# Substitutions in an antibody Fv against an Azospirillum LexA-domain protein

The target is a LexA repressor DNA-binding domain-containing protein from Azospirillum.

Target sequence: MAQTIRQLRARNIVLEAEVERLKAALAVKEPKRPTRAGLTPKQRLLLDFIVRYQSEHRGVSPSFDEMAHAIGLASKSGVHRLIEGLVERGALERLPNQARALQVVTGPSHGDANG

Starting Fv, numbered sequentially along each chain: VH: EVQLQESGPSLVKPSQTLSLTCSVTGDSVTSNYWSWIRKFPGNKLEYMGYIFAGGYKGYHPSLKSRISITRDTSKNQHYLQLSSVTTEDTATYYCANSYEGYWGEGTLVTVSA VL: DIVLTQSPATLSVTPGDSVSLSCRASQSVIDFLHWYQQKSHESPRLLIKYASTLQSGIPSRFSGSGSGTDFTLSINSVETEDFGMYFCQQSWGKISTFGGGTKLEIK

Here is the predicted structure of the unmutated complex.
């Protein structure tokens, strides 16, 4: 029991040091610049829908059918192209191995050389 | 060029329903999502709600029991209905598109007995 | 609701001065923060979208900065047409909200 507690405290110290090291490394890493300003009207419309939907649904992404319906497109292929554009511009990212898992890019915008 | 114009009554009695129309020219109501915003005496702005092209909508929680936002794509219009109004609903009402930041001219609605 | 607190409430300046207006959010809105100008008897006019992106047709003397909870609108060399009310707006929460405004007035 006493050795187990000592081992956990020692591991916690190591983990806390590793967390601080990773925070420092992350702070040096140049953030991905969001391209929300360069979005087409349809891309902005879709981004705002995703934000509203996720806020109402505890972060769950809308389906492609729901996105198409919400923004007035006849098919999911138009949504797919808009999502590709949003990802290319850095406004969204796909989570790996998760269908319909989209994340609004939330990286810091300070330190952006473009302004 | 996108233009928005609010229309409706300027005077409404307490307990009645306020009904306003936003007419859109230069864009389709299916090309954007549209909002209703009001400015109270004292320059305080309140975002009342929005409607997406396909009809997905959201409302301010304090208004949810009394508000309805709808659209008619054939007329290129969207609408605000606010039921059971009181003098606290006296404000200038604006319609707006959310992406280009265009606002209508605004219409003053006075709620008075 | 995400509360936006603008300061100062009133800012008195002489044309040619450079000024900064503050907007602070009660929780992070990332960069979903927009700035509007409203002059007397006019509708609001979008100046800055997504914290730092200048809207088309807005003079380059306007700029925006910040992310998360702290945001600034800057006006370099204020001109006489710049006097009026300035509002911040967030579009990250369940419903959008506005700050209480800053009045920019001539000294």
């Amino acid at each position: 029991m006493a050795q187990t507690i000592r081992q956990l405290r020692a591991r916690n110290i190591v983990l806390e040091a590793e967390v601080e090291r990773l925070k420092a490394a992350l702070a040096v890493k140049e953030p991905k610049r969001p391209t929300r300003a360069g979005l087409t009207p349809k891309q902005r419309l879709l981004l705002d829908f995703i934000v509203r939907y996720q806020s109402e649904h505890r972060g769950v992404s809308p389906s492609f059918d729901e996105m198409a319906h919400a923004i007035g497109l006849a098919s999911k292929s138009g949504v797919h192209r808009l999502i590709e554009g949003l990802v290319e511009r850095g406004a969204l990212e796909r989570l790996p191995n998760q269908a319909r898992a989209l994340q609004v890019v939330t990286g810091p915008s300070h330190g952006d050389a473009n302004g | 060029e996108v233009q928005l114009q609010e229309s409706g009554p300027s005077l409404v009695k307490p307990s009645q329903t306020l009904s306003l129309t936003c007419s859109v020219t230069g864009d389709s109501v299916t090309s954007n999502y549209w909002s209703w915003i009001r400015k109270f005496p004292g320059n305080k702005l309140e975002y009342m709600g929005y409607i997406f092209a396909g009809g997905y909508k959201g409302y301010h929680p304090s208004l949810k029991s009394r508000i309805s936002i709808t659209r008619d794509t054939s007329k290129n219009q969207h609408y605000l209905q606010l039921s059971s109004v009181t003098t606290e609903d006296t404000a200038t009402y604006y319609c707006a598109n959310s992406y280009e930041g265009y606002w209508g001219e605004g219409t003053l609605v006075t709620v008075s007995a | 609701d995400i509360v936006l607190t603008q300061s100062p409430a009133t800012l008195s300046v002489t044309p040619g001065d450079s000024v900064s207006l503050s907007c602070r959010a009660s929780q992070s809105v990332i960069d979903f923060l927009h700035w509007y100008q409203q002059k007397s008897h006019e509708s609001p006019r979008l100046l800055i979208k997504y914290a730092s992106t200048l809207q088309s047709g807005i003079p380059s003397r306007f700029s925006g900065s910040g992310s998360g909870t702290d945001f600034t609108l800057s006006i370099n060399s204020v001109e006489t047409e710049d006097f009026g009310m300035y509002f911040c707006q967030q579009s990250w929460g369940k419903i959008s909200t506005f700050g209480g405004g800053t009045k920019l007035e001539i000294k």

All structures and outcomes here are computed predictions, untested by experiment.

The first mutant, VH F52K with VH G54N, shows a large predicted loss in affinity against the starting baseline. In CDR-H2, Phe52 rests against target Leu45, Phe49, Arg52 and Ala70, while the Gly54 backbone hydrogen-bonds to target His69 and Ala70. The mutant cannot be placed reliably. A lysine probably suits this largely greasy patch poorly, though losing glycine may matter too.

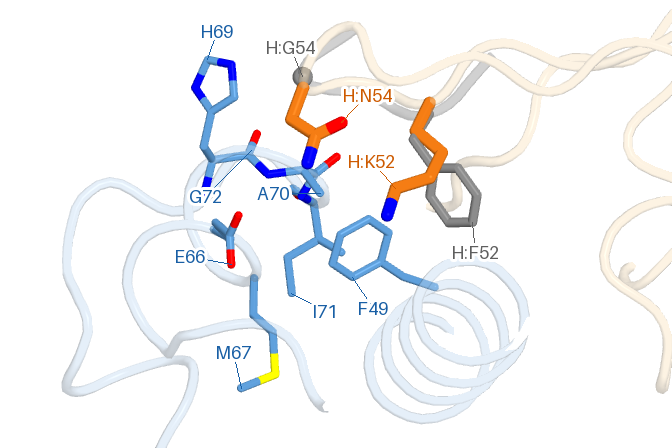
VH F52K and G54N overlaid on the baseline pose near target Phe49 and Ala70, with old side chains gray, new ones orange and target residues blue. Only one of the repeated predictions is pictured each time, with dashes for its possible hydrogen bonds; the text counts only contacts that most of the models share.

All told, the VL Y50R and S96R mutant is predicted to bind much more weakly. Tyr50 in CDR-L2 lies against target Arg36 and Arg44, and Ser96 in CDR-L3 grazes target Arg52. No dependable pose emerges, plausibly because both new arginines face positive charges.

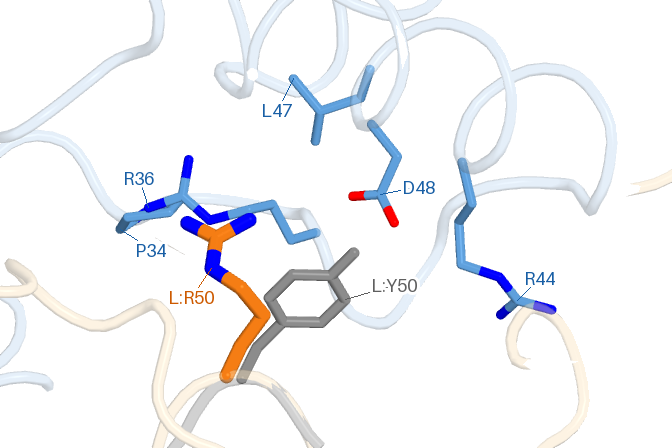
VL Y50R overlaid on the baseline pose near target Arg36 and Arg44.

The predicted effect of VH F52H with VH E100Y is much weaker binding. The pair puts a smaller, polar ring on the hydrophobic patch and removes the salt bridge from Glu100 in CDR-H3 to target Arg44. Either could be responsible, and the mutant's placement is uncertain.

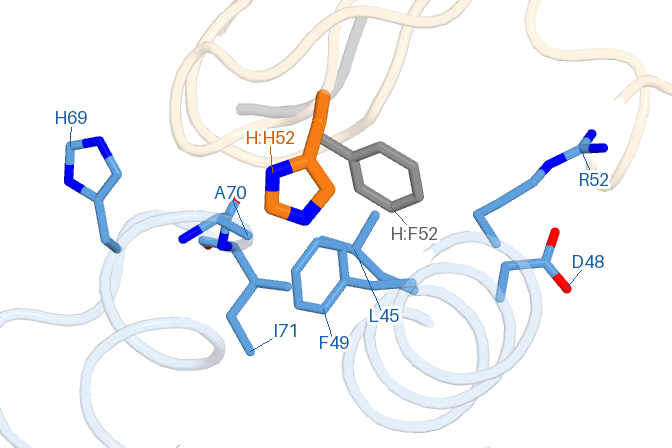
VH F52H overlaid on the baseline pose near target Leu45, Phe49 and Arg52.

Should the binder carry VL Y50W, its affinity is expected to hold steady. Tryptophan meets target Arg36 and Arg44 as tyrosine does, suggesting that either aromatic face can support these arginines. The baseline keeps tyrosine.

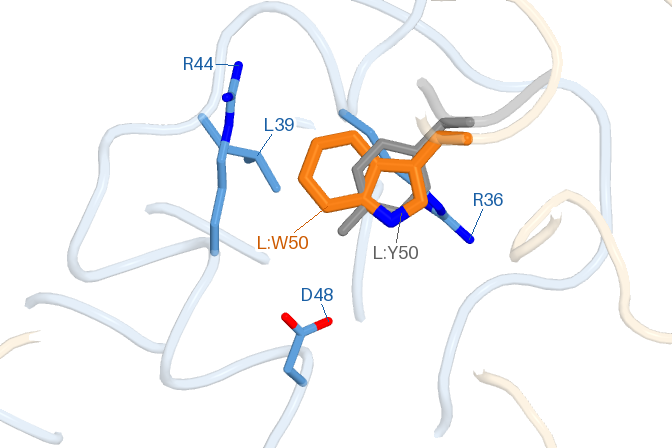
VL Y50W beside target Arg36 and Arg44.

VL I30K with VL F32Y is predicted to make the binder more potent, and this mutant becomes the baseline. In CDR-L1, Lys30 keeps isoleucine's contact with target Thr106. Tyr32 retains target Arg36 and Val51 but trades Val104 for Thr106 as the pose shifts. More polar side chains may suit this loop-rich region, though their contributions cannot be separated here.

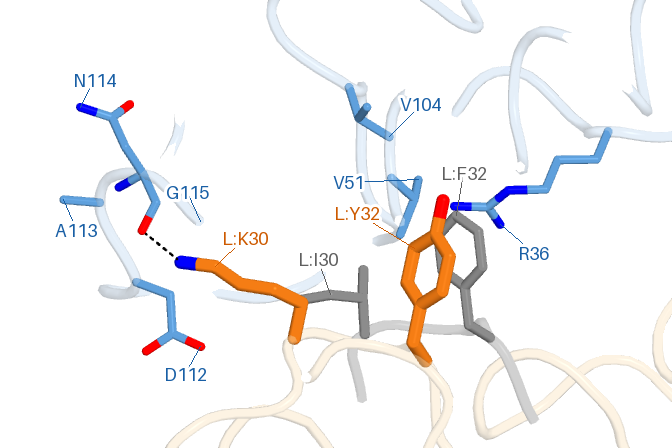
VL I30K and F32Y with target Arg36, Val51, Val104 and Asp112.

Combining VH Y33H with VL K30W gives a computed loss in affinity. Tyr33 in CDR-H1 touches target Leu45 and Asp48, whereas histidine reaches only Leu45. VL Trp30 still meets target Thr106, but VH Tyr99 loses target Arg44. The smaller ring, the lost lysine charge or both may be to blame.

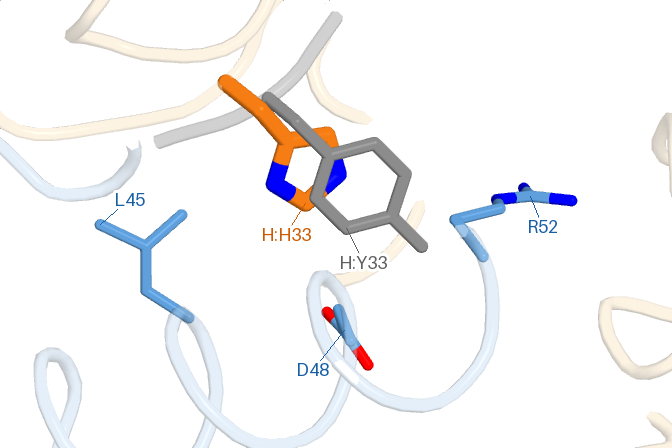
VH Y33H with target Leu45, Asp48 and Arg52.

Overall, the VH G58S and Y99T mutant is modelled as binding more weakly. Ser58 in CDR-H2 turns a glancing contact with target Glu56 into a hydrogen bond. In CDR-H3, however, Thr99 only brushes target Asp48, where tyrosine leans on Arg44. Losing the ring may outweigh the new bond.

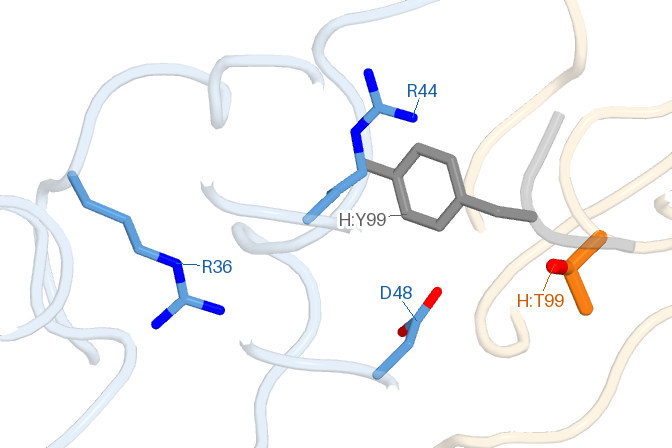
VH Y99T near target Arg44 and Asp48.

VL K94R is expected to leave binding neither stronger nor weaker, and is not kept. This CDR-L3 position stays long, positive and in contact with target Glu56. An added backbone hydrogen bond to target Ser55 brings no evident benefit.

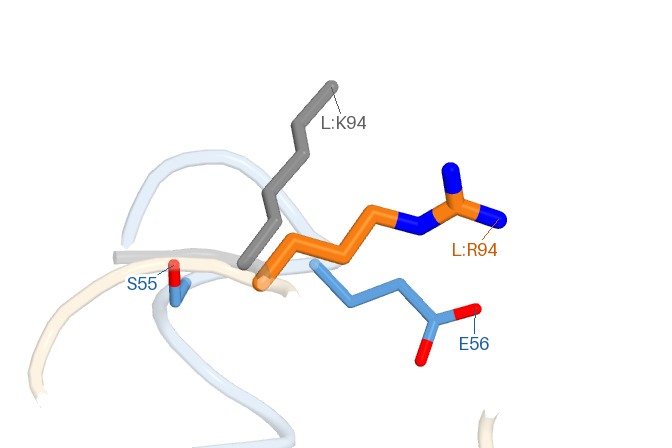
VL K94R beside target Ser55 and Glu56.

With VH F52L and VH Y56P, affinity is expected to fall sharply. In the baseline, both CDR-H2 rings lie against target Phe49, and Tyr56 also touches target Tyr53 and hydrogen-bonds to Glu56. The mutant has no trustworthy pose. It probably loses aromatic packing, and proline may also distort the loop.

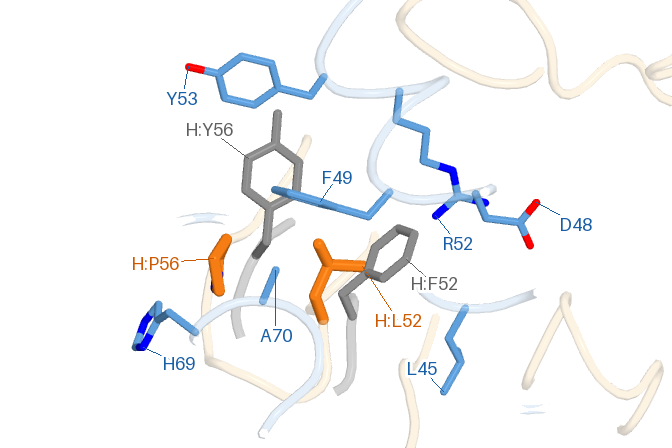
VH F52L and Y56P overlaid on the baseline pose near target Leu45, Phe49 and Tyr53.

VL K94H is predicted to make the binder more potent, and it joins the baseline. Where lysine contacts only target Glu56, histidine also nestles against Ser55, and its backbone hydrogen-bonds to target Arg52 and Ser55. Since arginine makes the Ser55 bond without benefit, the ring's fit or the Arg52 bond is the likelier explanation.

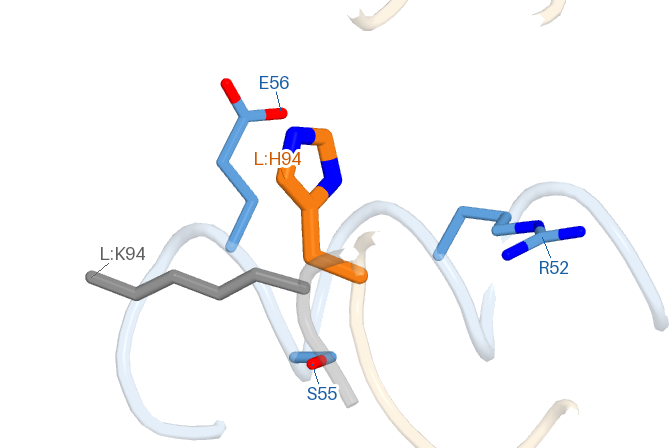
VL K94H with target Arg52, Ser55 and Glu56.

Mutant VH Y50W shows a predicted loss in affinity. Either ring at this CDR-H2 position lies against target Arg52, but with tryptophan, VH Tyr33 presses on that arginine and VL His94 loses its backbone bond to it. The extra bulk may disturb how the two chains share Arg52.

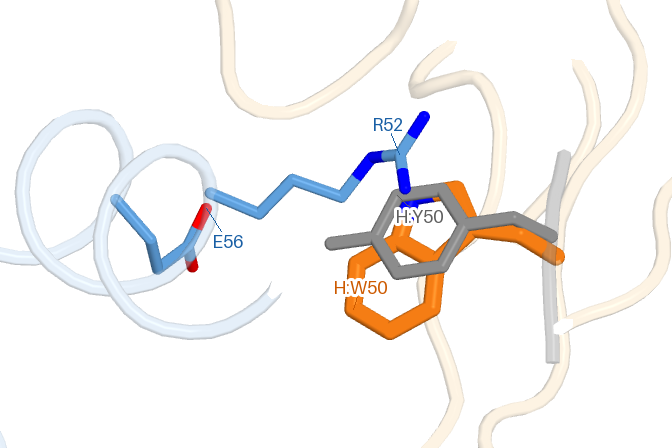
VH Y50W near target Arg52 and Glu56.

Taken together, VH G54S and VH E100Q are computed to weaken binding greatly, leaving no reliable pose. Gly54 bonds backbone to backbone with target Ala70, a close approach that a side chain could hinder. Glutamine, meanwhile, lacks the charge for the salt bridge to target Arg44.

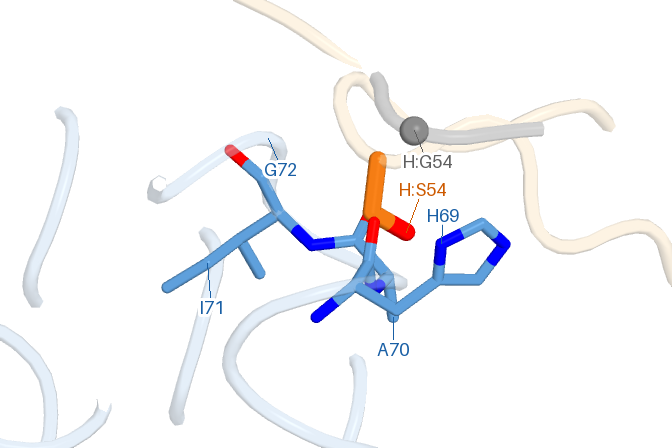
VH G54S overlaid on the baseline pose near target His69 and Ala70.

The computed effect of the reversion VL Y32F is much weaker binding. Tyrosine now touches only target Val51, and phenylalanine adds Arg36 and Val104. Yet the pose shifts, VL Asp31 loses target Thr106 and Gly107, and VH Tyr56 loses target Ala70. In this background, the hydroxyl seems to matter for how the whole Fv sits.

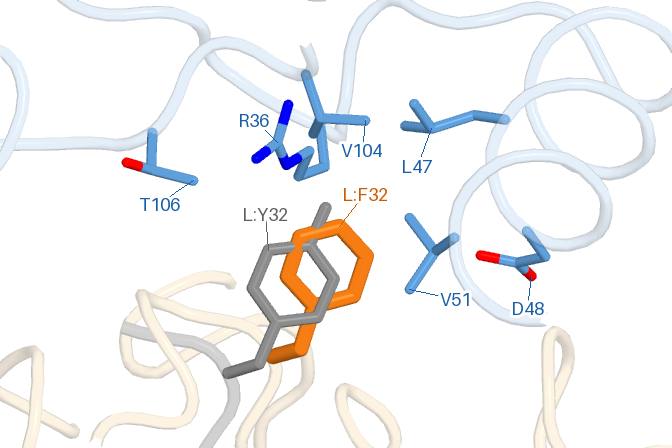
VL Y32F with target Arg36, Val51, Val104 and Thr106.

Should the binder carry VH Y33F, its predicted affinity stays about level, so tyrosine remains. The ring keeps target Leu45 and Asp48, and packing replaces the hydrogen bond to target Arg52. This hydroxyl appears dispensable.

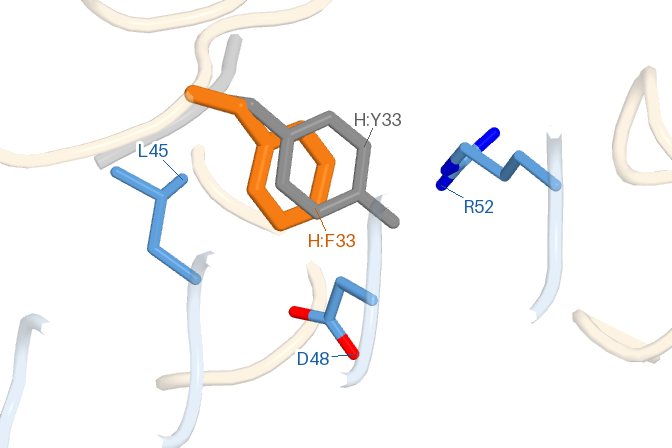
VH Y33F with target Leu45, Asp48 and Arg52.

VH E100S is expected to make the binder less potent. Serine gives up the salt bridge to target Arg44 and finds no lasting partner. Made alone, this substitution supports a role for the charge, which both earlier double mutants at this position also remove.

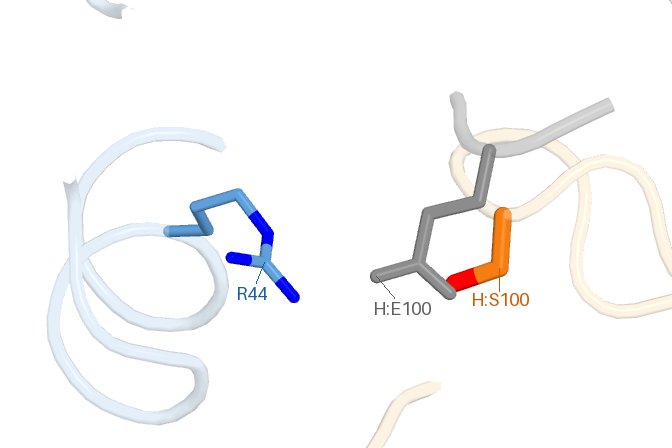
VH E100S near target Arg44.

Mutant VH A53P shows a computed gain in affinity and becomes the baseline. Alanine touches target Ile71, while proline reaches Leu45 as well. Its ring may cover the hydrophobic patch more fully and stiffen CDR-H2, apparently outweighing lost contacts of VH Tyr56 with target Ala70 and VL Trp92 with target Val104.

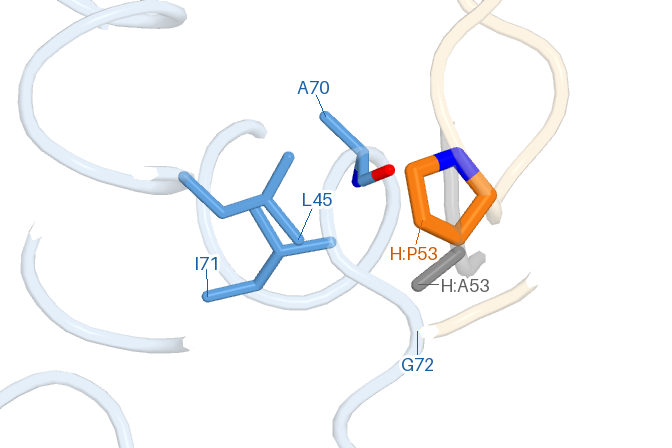
VH A53P beside target Leu45 and Ile71.

All told, the VH S98E mutant is predicted to bind no differently, and is set aside. This CDR-H3 position skims target Asp48 as serine and Arg52 as glutamate, without forming a salt bridge. VL Gly93 and Ser96 lose hydrogen bonds to target Arg52 while VH Tyr56 regains target Ala70, so the contacts do not clearly explain the tie.

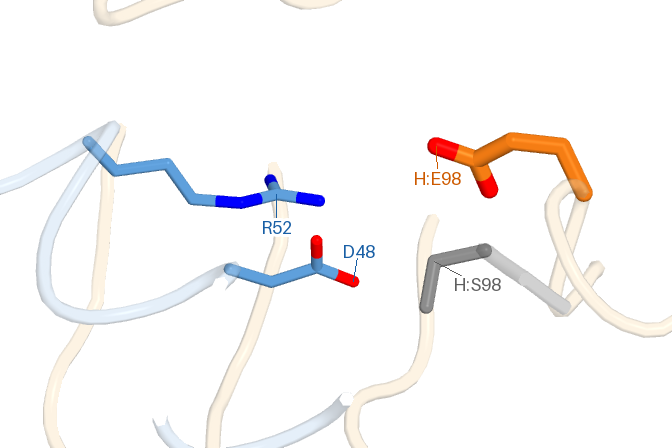
VH S98E near target Asp48 and Arg52.

The predicted effect of VL T53E with VL W92F is weaker binding. Neither residue at position 53 in CDR-L2 holds a stable contact. Trp92 in CDR-L3 spans target Val51 and Thr106, whereas phenylalanine merely grazes Val51 and Ser55. VH Phe52 and VL Gly93 also lose contacts with target Arg52. The smaller ring is the more plausible cause, though it is not tested alone.

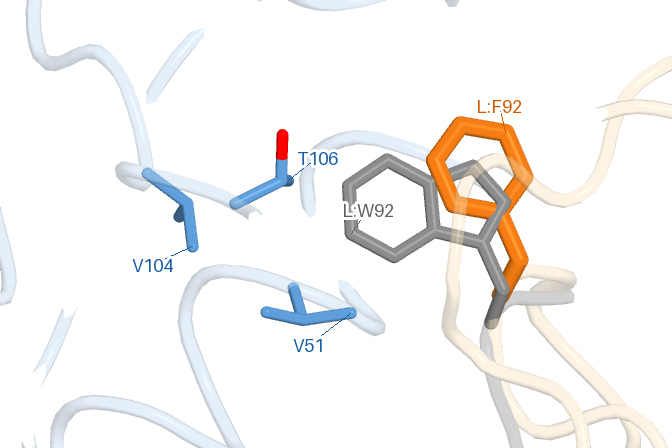
VL W92F with target Val51, Val104 and Thr106.

The best design carries VH A53P and VL I30K, F32Y and K94H. It is predicted to bind far better than the start, with moderate confidence in the modelled interface.

Final design: VH: EVQLQESGPSLVKPSQTLSLTCSVTGDSVTSNYWSWIRKFPGNKLEYMGYIFPGGYKGYHPSLKSRISITRDTSKNQHYLQLSSVTTEDTATYYCANSYEGYWGEGTLVTVSA VL: DIVLTQSPATLSVTPGDSVSLSCRASQSVKDYLHWYQQKSHESPRLLIKYASTLQSGIPSRFSGSGSGTDFTLSINSVETEDFGMYFCQQSWGHISTFGGGTKLEIK

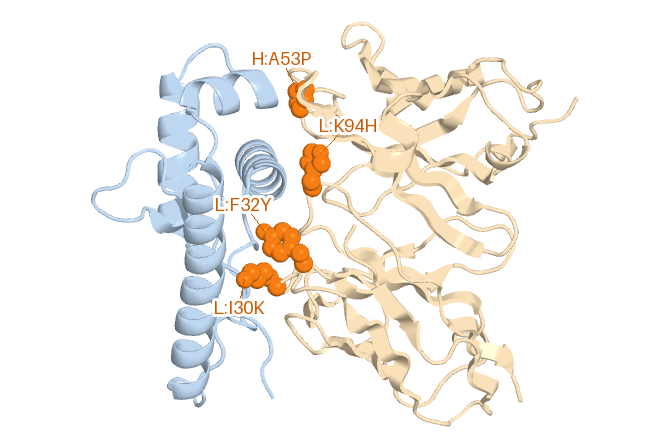
The final complex, with the target pale blue, the binder pale orange and side chains that differ from the start as orange spheres.

The predictions favor a binder that lays aromatic rings along the target helix from Arg44 to Glu56, using VH Tyr33, Tyr50, Phe52, Tyr56 and Tyr99 and VL Tyr32 and Trp92. They favor proline at VH 53 against target Leu45 and Ile71, followed by VH Gly54 close to the target backbone, and histidine at VL 94 beside target Arg52 and Ser55. In the final model, opposite charges pair up around this core: VL Asp31 with target Arg36, and VL Lys30 with target Asp112. Glutamate is also preferred at VH 100, although its bridge to target Arg44 does not appear in that model.

Phenylalanine at VH 33 and tryptophan at VL 50 appear tolerated. The clearest things to avoid are removing the VL Tyr32 hydroxyl, enlarging VH Tyr50 and neutralizing VH Glu100. With less certainty, the paired substitutions also argue against replacing VH Phe52, shrinking the other interface rings and pointing positive charges at the target's arginines.